Client: The target is an SH2 domain-containing protein from Strongyloidea, possibly just one domain of it: MATYLSKNLPRPPKPKSRAAIVDWFKRDEWPRGTGQDPKTRMPAPWFHGIISRDQAEILLQDKPTGSFLVRVSERIWGYTVSYVVGDGTFKHFLVERIPEGYQFLGTNQVVHDQLFDLISYHETAPITAKGGEILKWSVGQMFRPPDYHDIVPDTAFPQMNRLVGRF

The starting design is this 78-residue minibinder: QEEEELLSVMRSPRYRRRMQILFEFGDDDSIVEQFIELVEDEVERARRRGERGEEAADAELMLALLRRFRERQARRRQ

Computed backbone of the complex, before any changes:
Amino acid sequence: MATYLSKNLPRPPKPKSRAAIVDWFKRDEWPRGTGQDPKTRMPAPWFHGIISRDQAEILLQDKPTGSFLVRVSERIWGYTVSYVVGDGTFKHFLVERIPEGYQFLGTNQVVHDQLFDLISYHETAPITAKGGEILKWSVGQMFRPPDYHDIVPDTAFPQMNRLVGRF
Amino acid sequence: QEEEELLSVMRSPRYRRRMQILFEFGDDDSIVEQFIELVEDEVERARRRGERGEEAADAELMLALLRRFRERQARRRQ
Repeated sequence: MATYLSKNLPRPPKPKSRAAIVDWFKRDEWPRGTGQDPKTRMPAPWFHGIISRDQAEILLQDKPTGSFLVRVSERIWGYTVSYVVGDGTFKHFLVERIPEGYQFLGTNQVVHDQLFDLISYHETAPITAKGGEILKWSVGQMFRPPDYHDIVPDTAFPQMNRLVGRF
Repeated sequence: QEEEELLSVMRSPRYRRRMQILFEFGDDDSIVEQFIELVEDEVERARRRGERGEEAADAELMLALLRRFRERQARRRQ
């Protein structure tokens, strides 16, 4: 059934390369505020760049239930919310960028204007009733340079570009 | 028969996108589980509200198709 069905449906649009994702984020997403805290206009405390599932799980290792981060997807035009569930394992939910905003993959139930709004909504509303987890604790950057350094303007993390003459 | 069930789901824009992504990424168990969990949640909400329209029927059908897909993929990985 799956092989037969896959031959008969058009493939969804997807990024062709890492460079395409970088160009898309710099041109389309960052200027509209994606990945930013709206109060500071700096990267949100949970925002991460184009990192793998394994890299995200290293960052989440030994963190309490509800610890989370948001990373730029390599597989769709969008993001992945990675978080710690009650049994100490991880879930990775895709968030798609559509013309209307941001939503968990393939649902029309709740579309948020900004990625930040989607994350804020789930600080108190579980992603699913069955899972029950909320996005409670941001997990931030562990290393320098930050993992978003190649997709966020240098002015957004001045430690790299302003170390000379600034301390 | 399965083709007609699929065509019925494909008329719904909200589920067409899920089917397309499932076919592209269906070998990733976490994506498949994400779809099933989200559609289960939609089906449960519709049942609690007593919804009986085409959307509710399409959600039930989509869930059944996703579960069959997951079972077949698990057998192939043996």

How does it sit?

Consultant: All structures and binding outcomes here come from computation rather than measurement. The binder mainly uses its second and third helices. Its Ile21, Ile31, Phe35 and Leu38 cover a hydrophobic patch formed by target Phe93, Leu94 and Leu105. Around that, its Glu24, Asp28 and Glu37 pair with target arginines and lysines.

Client: Is binding impaired by Phe35→Leu, in the third helix?

Consultant: Not at all; it's predicted to improve, making this the current lead. Phenylalanine rests on target Leu105, whereas leucine only grazes Leu105 and Gly106. Binder Leu38 moves from target Phe93 to Gly106, so the smaller side chain may let the helix settle differently.

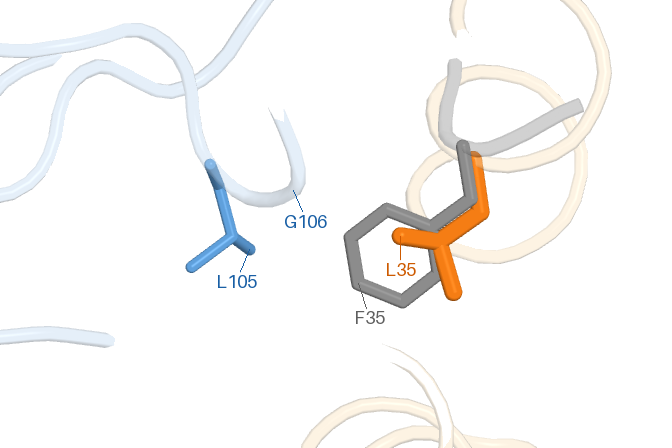
Phe35→Leu beside target Leu105 and Gly106, with the old side chain gray, the new one orange and target residues blue. Only one of the repeated predictions is pictured each time, with dashes for its possible hydrogen bonds; the discussion ignores those that don't recur across predictions.

Client: Tell me whether the Leu35→Asn variant gains or loses affinity.

Consultant: It loses predicted affinity. Asparagine grazes the same target residues, but binder Leu38 returns to Phe93. A polar amide probably suits this greasy spot poorly.

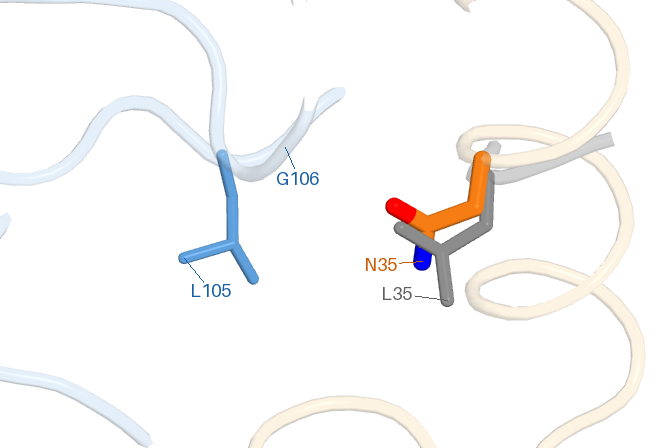
Leu35→Asn near target Leu105 and Gly106.

Client: Would you be able to tell me whether Glu40→Val damages the interface?

Consultant: Yes, predicted binding suffers. Neither side chain keeps a target contact from this third-helix position, so the cause may be indirect: valine favors helices less, and binder Glu37 leaves target Phe93 and nears the like-charged Glu133.

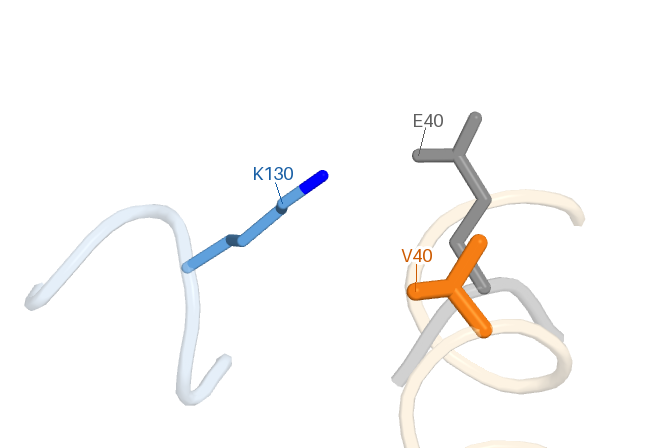
Glu40→Val with target Lys130.

Client: Does Phe23→Arg, in the second helix, enhance affinity over the current lead?

Consultant: Yes, predicted affinity rises, and this becomes the current lead. Phenylalanine lies against target Ala2, Leu5, Ser6 and Leu9, while arginine has no lasting partner. The binder repositions, with its Ile31 reaching target Leu105 and its Ser30 and Arg45 hydrogen-bonding to Arg75 and the Pro126 backbone. Releasing the target's N-terminal segment may allow a better fit elsewhere.

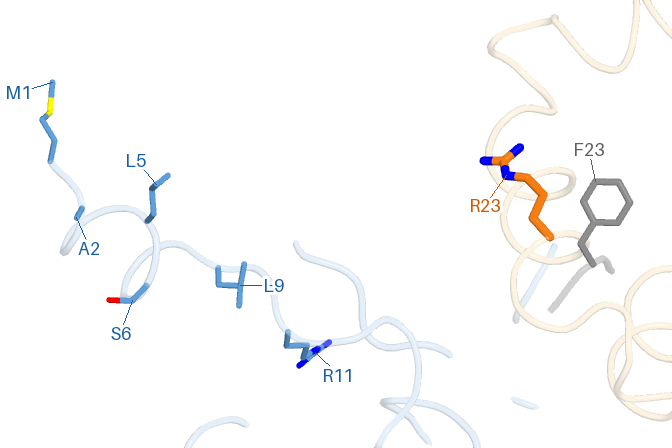
Phe23→Arg with target Met1, Ala2, Leu5, Ser6, Leu9 and Arg11.

Client: Is binding impaired by Phe25→Val, in the same helix?

Consultant: Yes, it's predicted to be severely impaired. The ring lies against target Lys14 and Ile76; valine meets Arg75 instead. The binder shifts, and despite new salt bridges, its Ile31 loses target Leu105 and its Gln34 loses a hydrogen bond to Leu94. The large ring seems to anchor the arrangement.

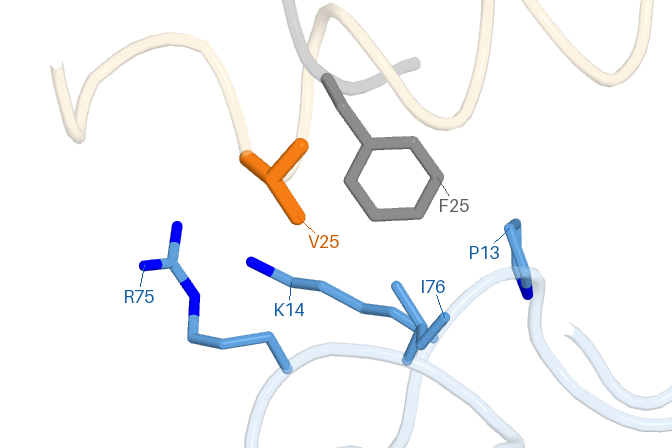
Phe25→Val with target Pro13, Lys14, Arg75 and Ile76.

Client: Does pairing Glu42→Asn with Arg48→Gln, both in the third helix, gain or lose affinity?

Consultant: It loses affinity in the model. Asparagine hydrogen-bonds to target Asn108, which glutamate only brushes, but glutamine gives up most of arginine's contact with target Ala129. Neither substitution can be blamed alone.

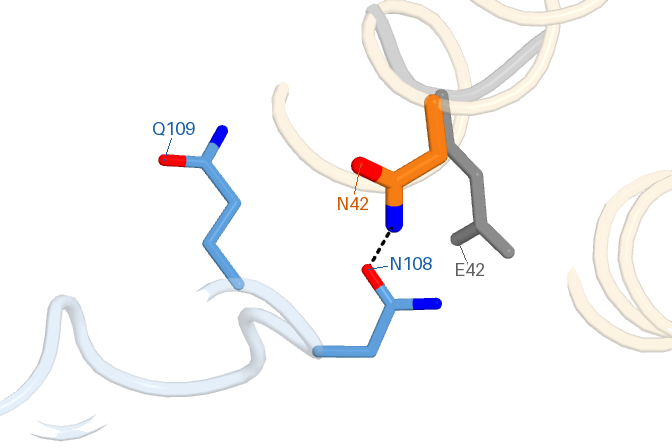
Glu42→Asn with target Asn108 and Gln109.

Client: Can you tell me whether Ile31→Gln damages the interface?

Consultant: Yes, binding is expected to suffer. Early in the third helix, isoleucine bridges target Leu94 and Leu105. Glutamine keeps Leu94 and bonds to the His92 backbone, but loses Leu105 as the binder shifts. That polar bond apparently cannot replace the hydrophobic fit.

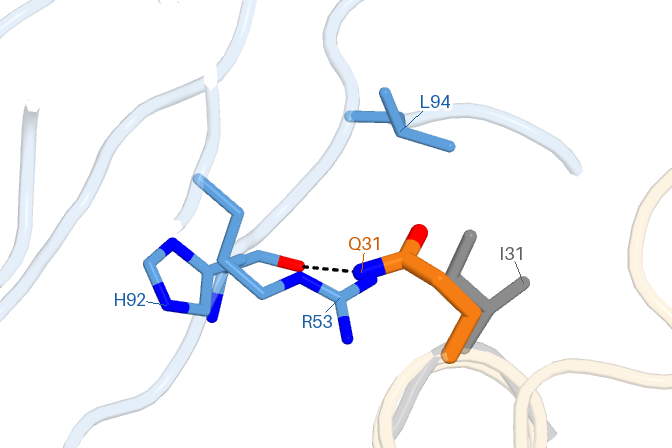
Ile31→Gln with target Arg53, His92 and Leu94, the old binder overlaid on the new pose.

Client: Does Arg14→Tyr, in the loop before the second helix, enhance affinity?

Consultant: No, predicted affinity is comparable. Tyrosine leans on target Asn108, which arginine only skims, while binder Arg18 loses its packing against Gly106. The changes may cancel.

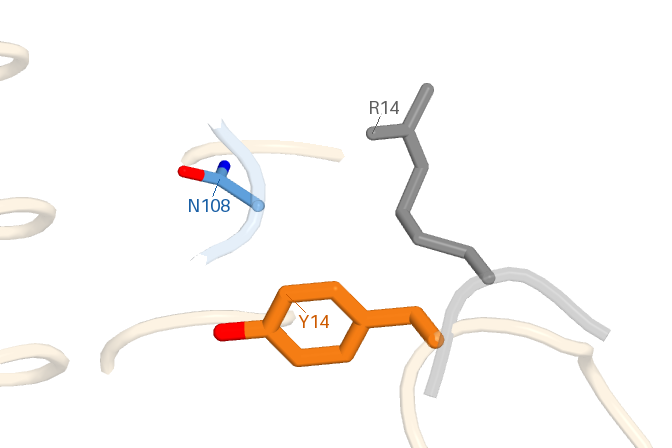
Arg14→Tyr beside target Asn108.

Client: Is binding impaired by Asp28→Thr together with Glu44→Asn?

Consultant: Yes, the model has it impaired. In the loop between the two contacting helices, threonine still touches target Arg75 but cannot make aspartate's salt bridge. In the third helix, asparagine drops glutamate's faint contact with target Ala129, and binder Arg45 and Arg48 lose Ala129 too. Either substitution could be responsible.

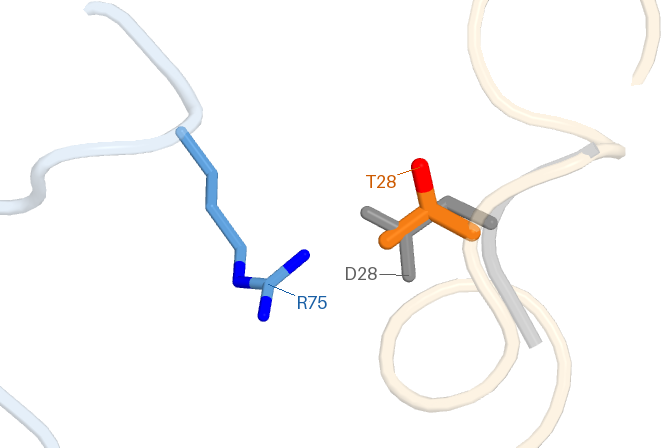
Asp28→Thr beside target Arg75.

Client: Tell me whether Glu24→Gln with Arg48→Met gains or loses affinity.

Consultant: Neither; predicted affinity is about the same. On the second helix, glutamine keeps glutamate's contact with target Pro13, though a backbone hydrogen bond to Lys14 goes. Methionine reaches target Ala129 only lightly. These contacts look dispensable here, unless the substitutions offset each other.

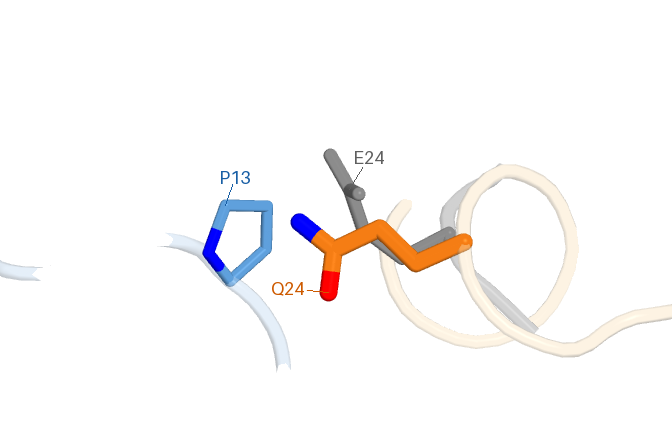
Glu24→Gln beside target Pro13.

Client: Would Gln34→Thr, in the third helix, damage the interface?

Consultant: Yes, modelled binding suffers. Glutamine lies on target Phe93 and Leu94 and hydrogen-bonds to the backbones of Leu94 and Leu105. Threonine keeps Phe93 but bonds to the His92 backbone instead, and the binder moves. It is probably too short to span the same gap.

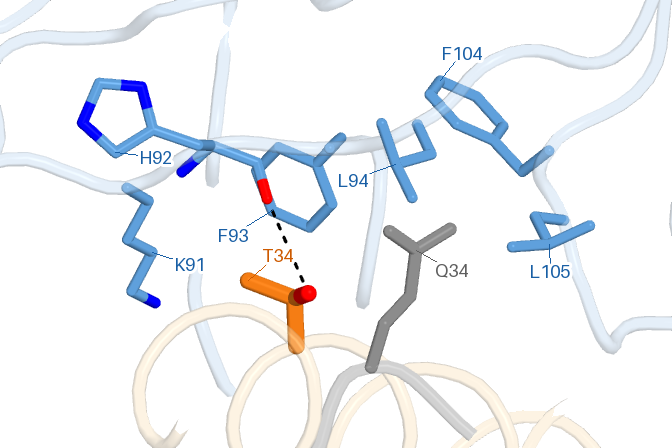
Gln34→Thr with target Lys91, His92, Phe93, Leu94, Phe104 and Leu105.

Client: Does Arg45→Tyr, further along that helix, enhance affinity?

Consultant: No, predicted affinity is diminished. Both side chains touch target Ala129, but tyrosine lacks arginine's hydrogen bond to the Pro126 backbone, and binder Arg48 loses Ala129. A rigid ring may suit this target loop less than a flexible, charged chain.

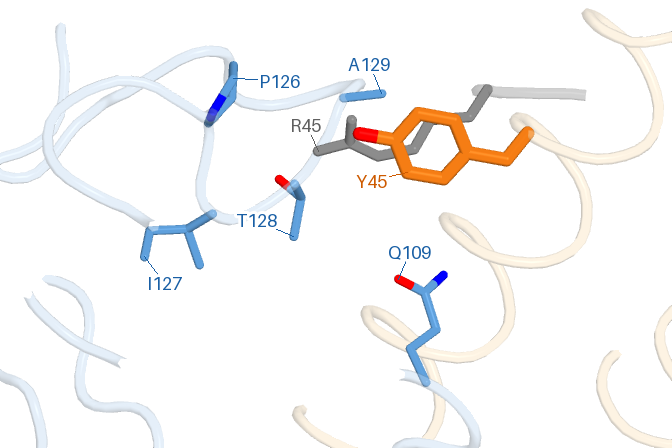
Arg45→Tyr with target Gln109 and the Pro126 to Ala129 loop.

Client: Is binding impaired by Glu37→Ser?

Consultant: Yes, according to the prediction. Serine still touches target Phe93 from the third helix, but glutamate's salt bridge to Lys91 disappears. That lysine likely needs an acidic partner.

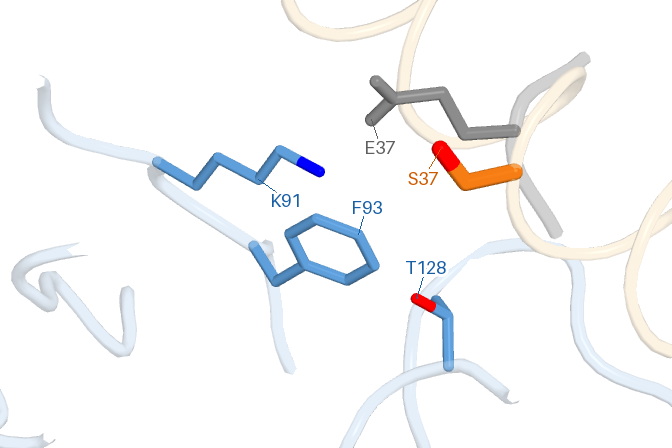
Glu37→Ser with target Lys91, Phe93 and Thr128.

Client: Does the Arg18→Ser variant gain or lose affinity?

Consultant: Neither; computed affinity hardly moves. Arginine reaches from the second helix to lie on target Gly106 and hydrogen-bond to its backbone, while serine makes only glancing contact. That bond appears optional.

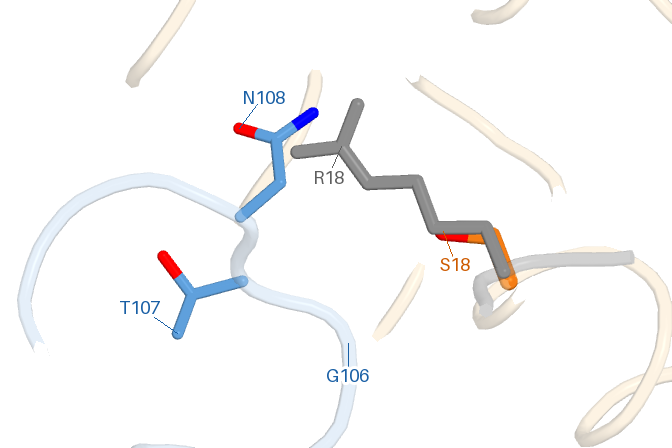
Arg18→Ser with target Gly106, Thr107 and Asn108.

Client: Can you tell me whether Arg18→Lys with Val39→Ala damages the interface?

Consultant: No, predicted binding benefits, and both substitutions join the current lead. Lysine keeps arginine's contacts with target Gly106, and neither valine nor alanine at third-helix position 39 holds a target contact. Binder Arg16 and Arg17 gain hydrogen bonds to target Asn8 and the Ser6 backbone, while Arg45 loses its bond to Pro126. Alanine may steady the helix, but the credit can't be divided.

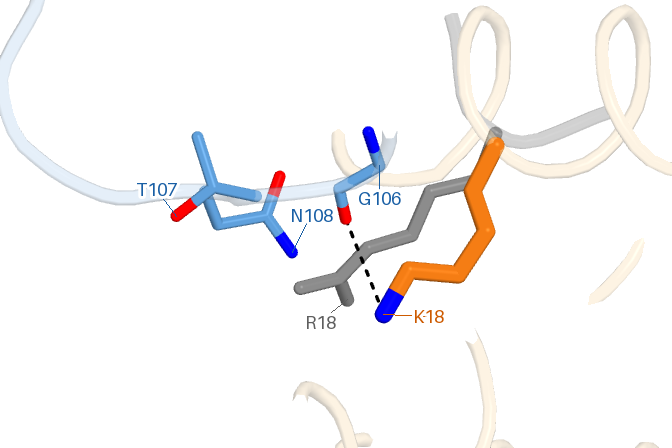
Arg18→Lys with target Gly106, Thr107 and Asn108.

Client: Does Glu42→Phe enhance affinity over the current lead?

Consultant: No, it's predicted to fall. Glutamate now hydrogen-bonds to target Asn108, and the ring can only rest against it. Binder Arg17 also loses its salt bridge to target Glu96, and Lys18 its bond to Gly106. Extra packing elsewhere seems not to repay those losses.

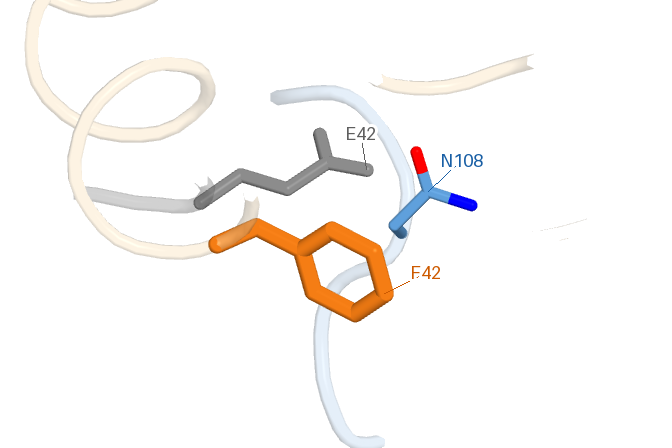
Glu42→Phe beside target Asn108.

Client: Is binding impaired by Arg45→Met?

Consultant: Yes, modelled binding weakens. Methionine touches target Ala129 just as arginine does, so the contacts don't explain it. Since tyrosine also does worse, arginine's charge may matter.

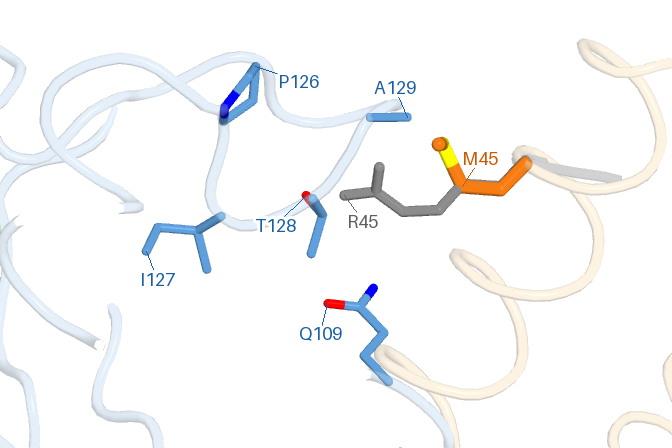
Arg45→Met with target Gln109 and the Pro126 to Ala129 loop.

Client: Tell me whether Arg17→Phe, in the second helix, gains or loses affinity.

Consultant: It loses predicted affinity. Although near the like-charged target Arg11, arginine pairs with Glu96, bonds to the Ser6 backbone and lies along Lys7. Phenylalanine gives up all of this and merely skims Gly106 and Thr107, which probably explains the drop.

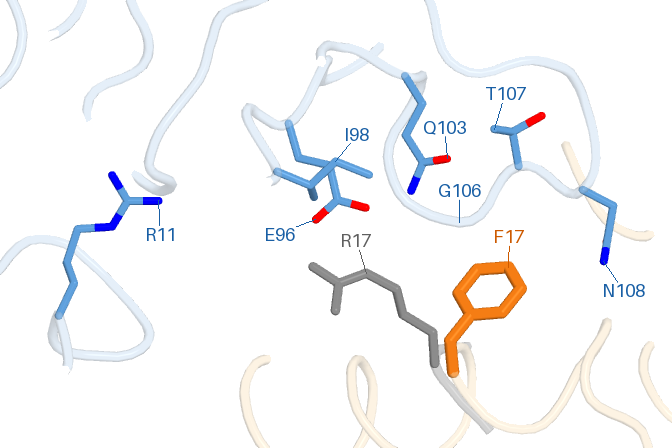
Arg17→Phe with target Arg11, Glu96, Ile98, Gln103, Gly106, Thr107 and Asn108.

Client: Which design comes out best overall?

Consultant: The one carrying Arg18→Lys, Phe23→Arg, Phe35→Leu and Val39→Ala. It is predicted to bind far better than the start, with a confidently modelled interface.

Its sequence is: QEEEELLSVMRSPRYRRKMQILREFGDDDSIVEQLIELAEDEVERARRRGERGEEAADAELMLALLRRFRERQARRRQ

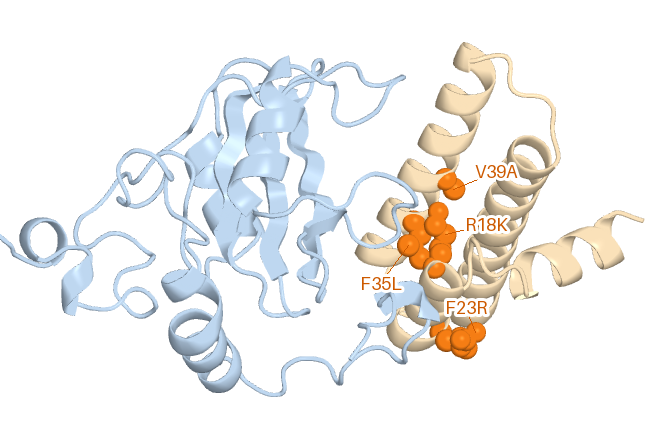
The whole final complex, target pale blue and binder pale orange, with side chains that differ from the start as orange spheres.

Client: So what does this target want from a binder?

Consultant: The predictions favor hydrophobic anchors: a large ring at binder position 25 against target Lys14 and Ile76, isoleucine at 31 across Leu94 and Leu105, and leucine at 35 rather than phenylalanine or asparagine. Position 34 suits glutamine, long enough to bond to two stretches of target backbone.

Around that core, they favor binder Glu37 facing target Lys91, Arg17 facing Glu96, Glu42 at Asn108 and Arg45 beside Ala129. Binder Asp28 facing Arg75 is plausible too, though never changed alone. Positions 14 and 18 look more forgiving, and position 23 does better with arginine than with a ring on the target's N-terminal segment.

Avoid shrinking the ring at 25, making 31 or 35 polar, or replacing the charged side chains at 17, 37, 42 and 45 with neutral ones. Even Glu40, with no steady target contact, is predicted to be better kept than turned into valine.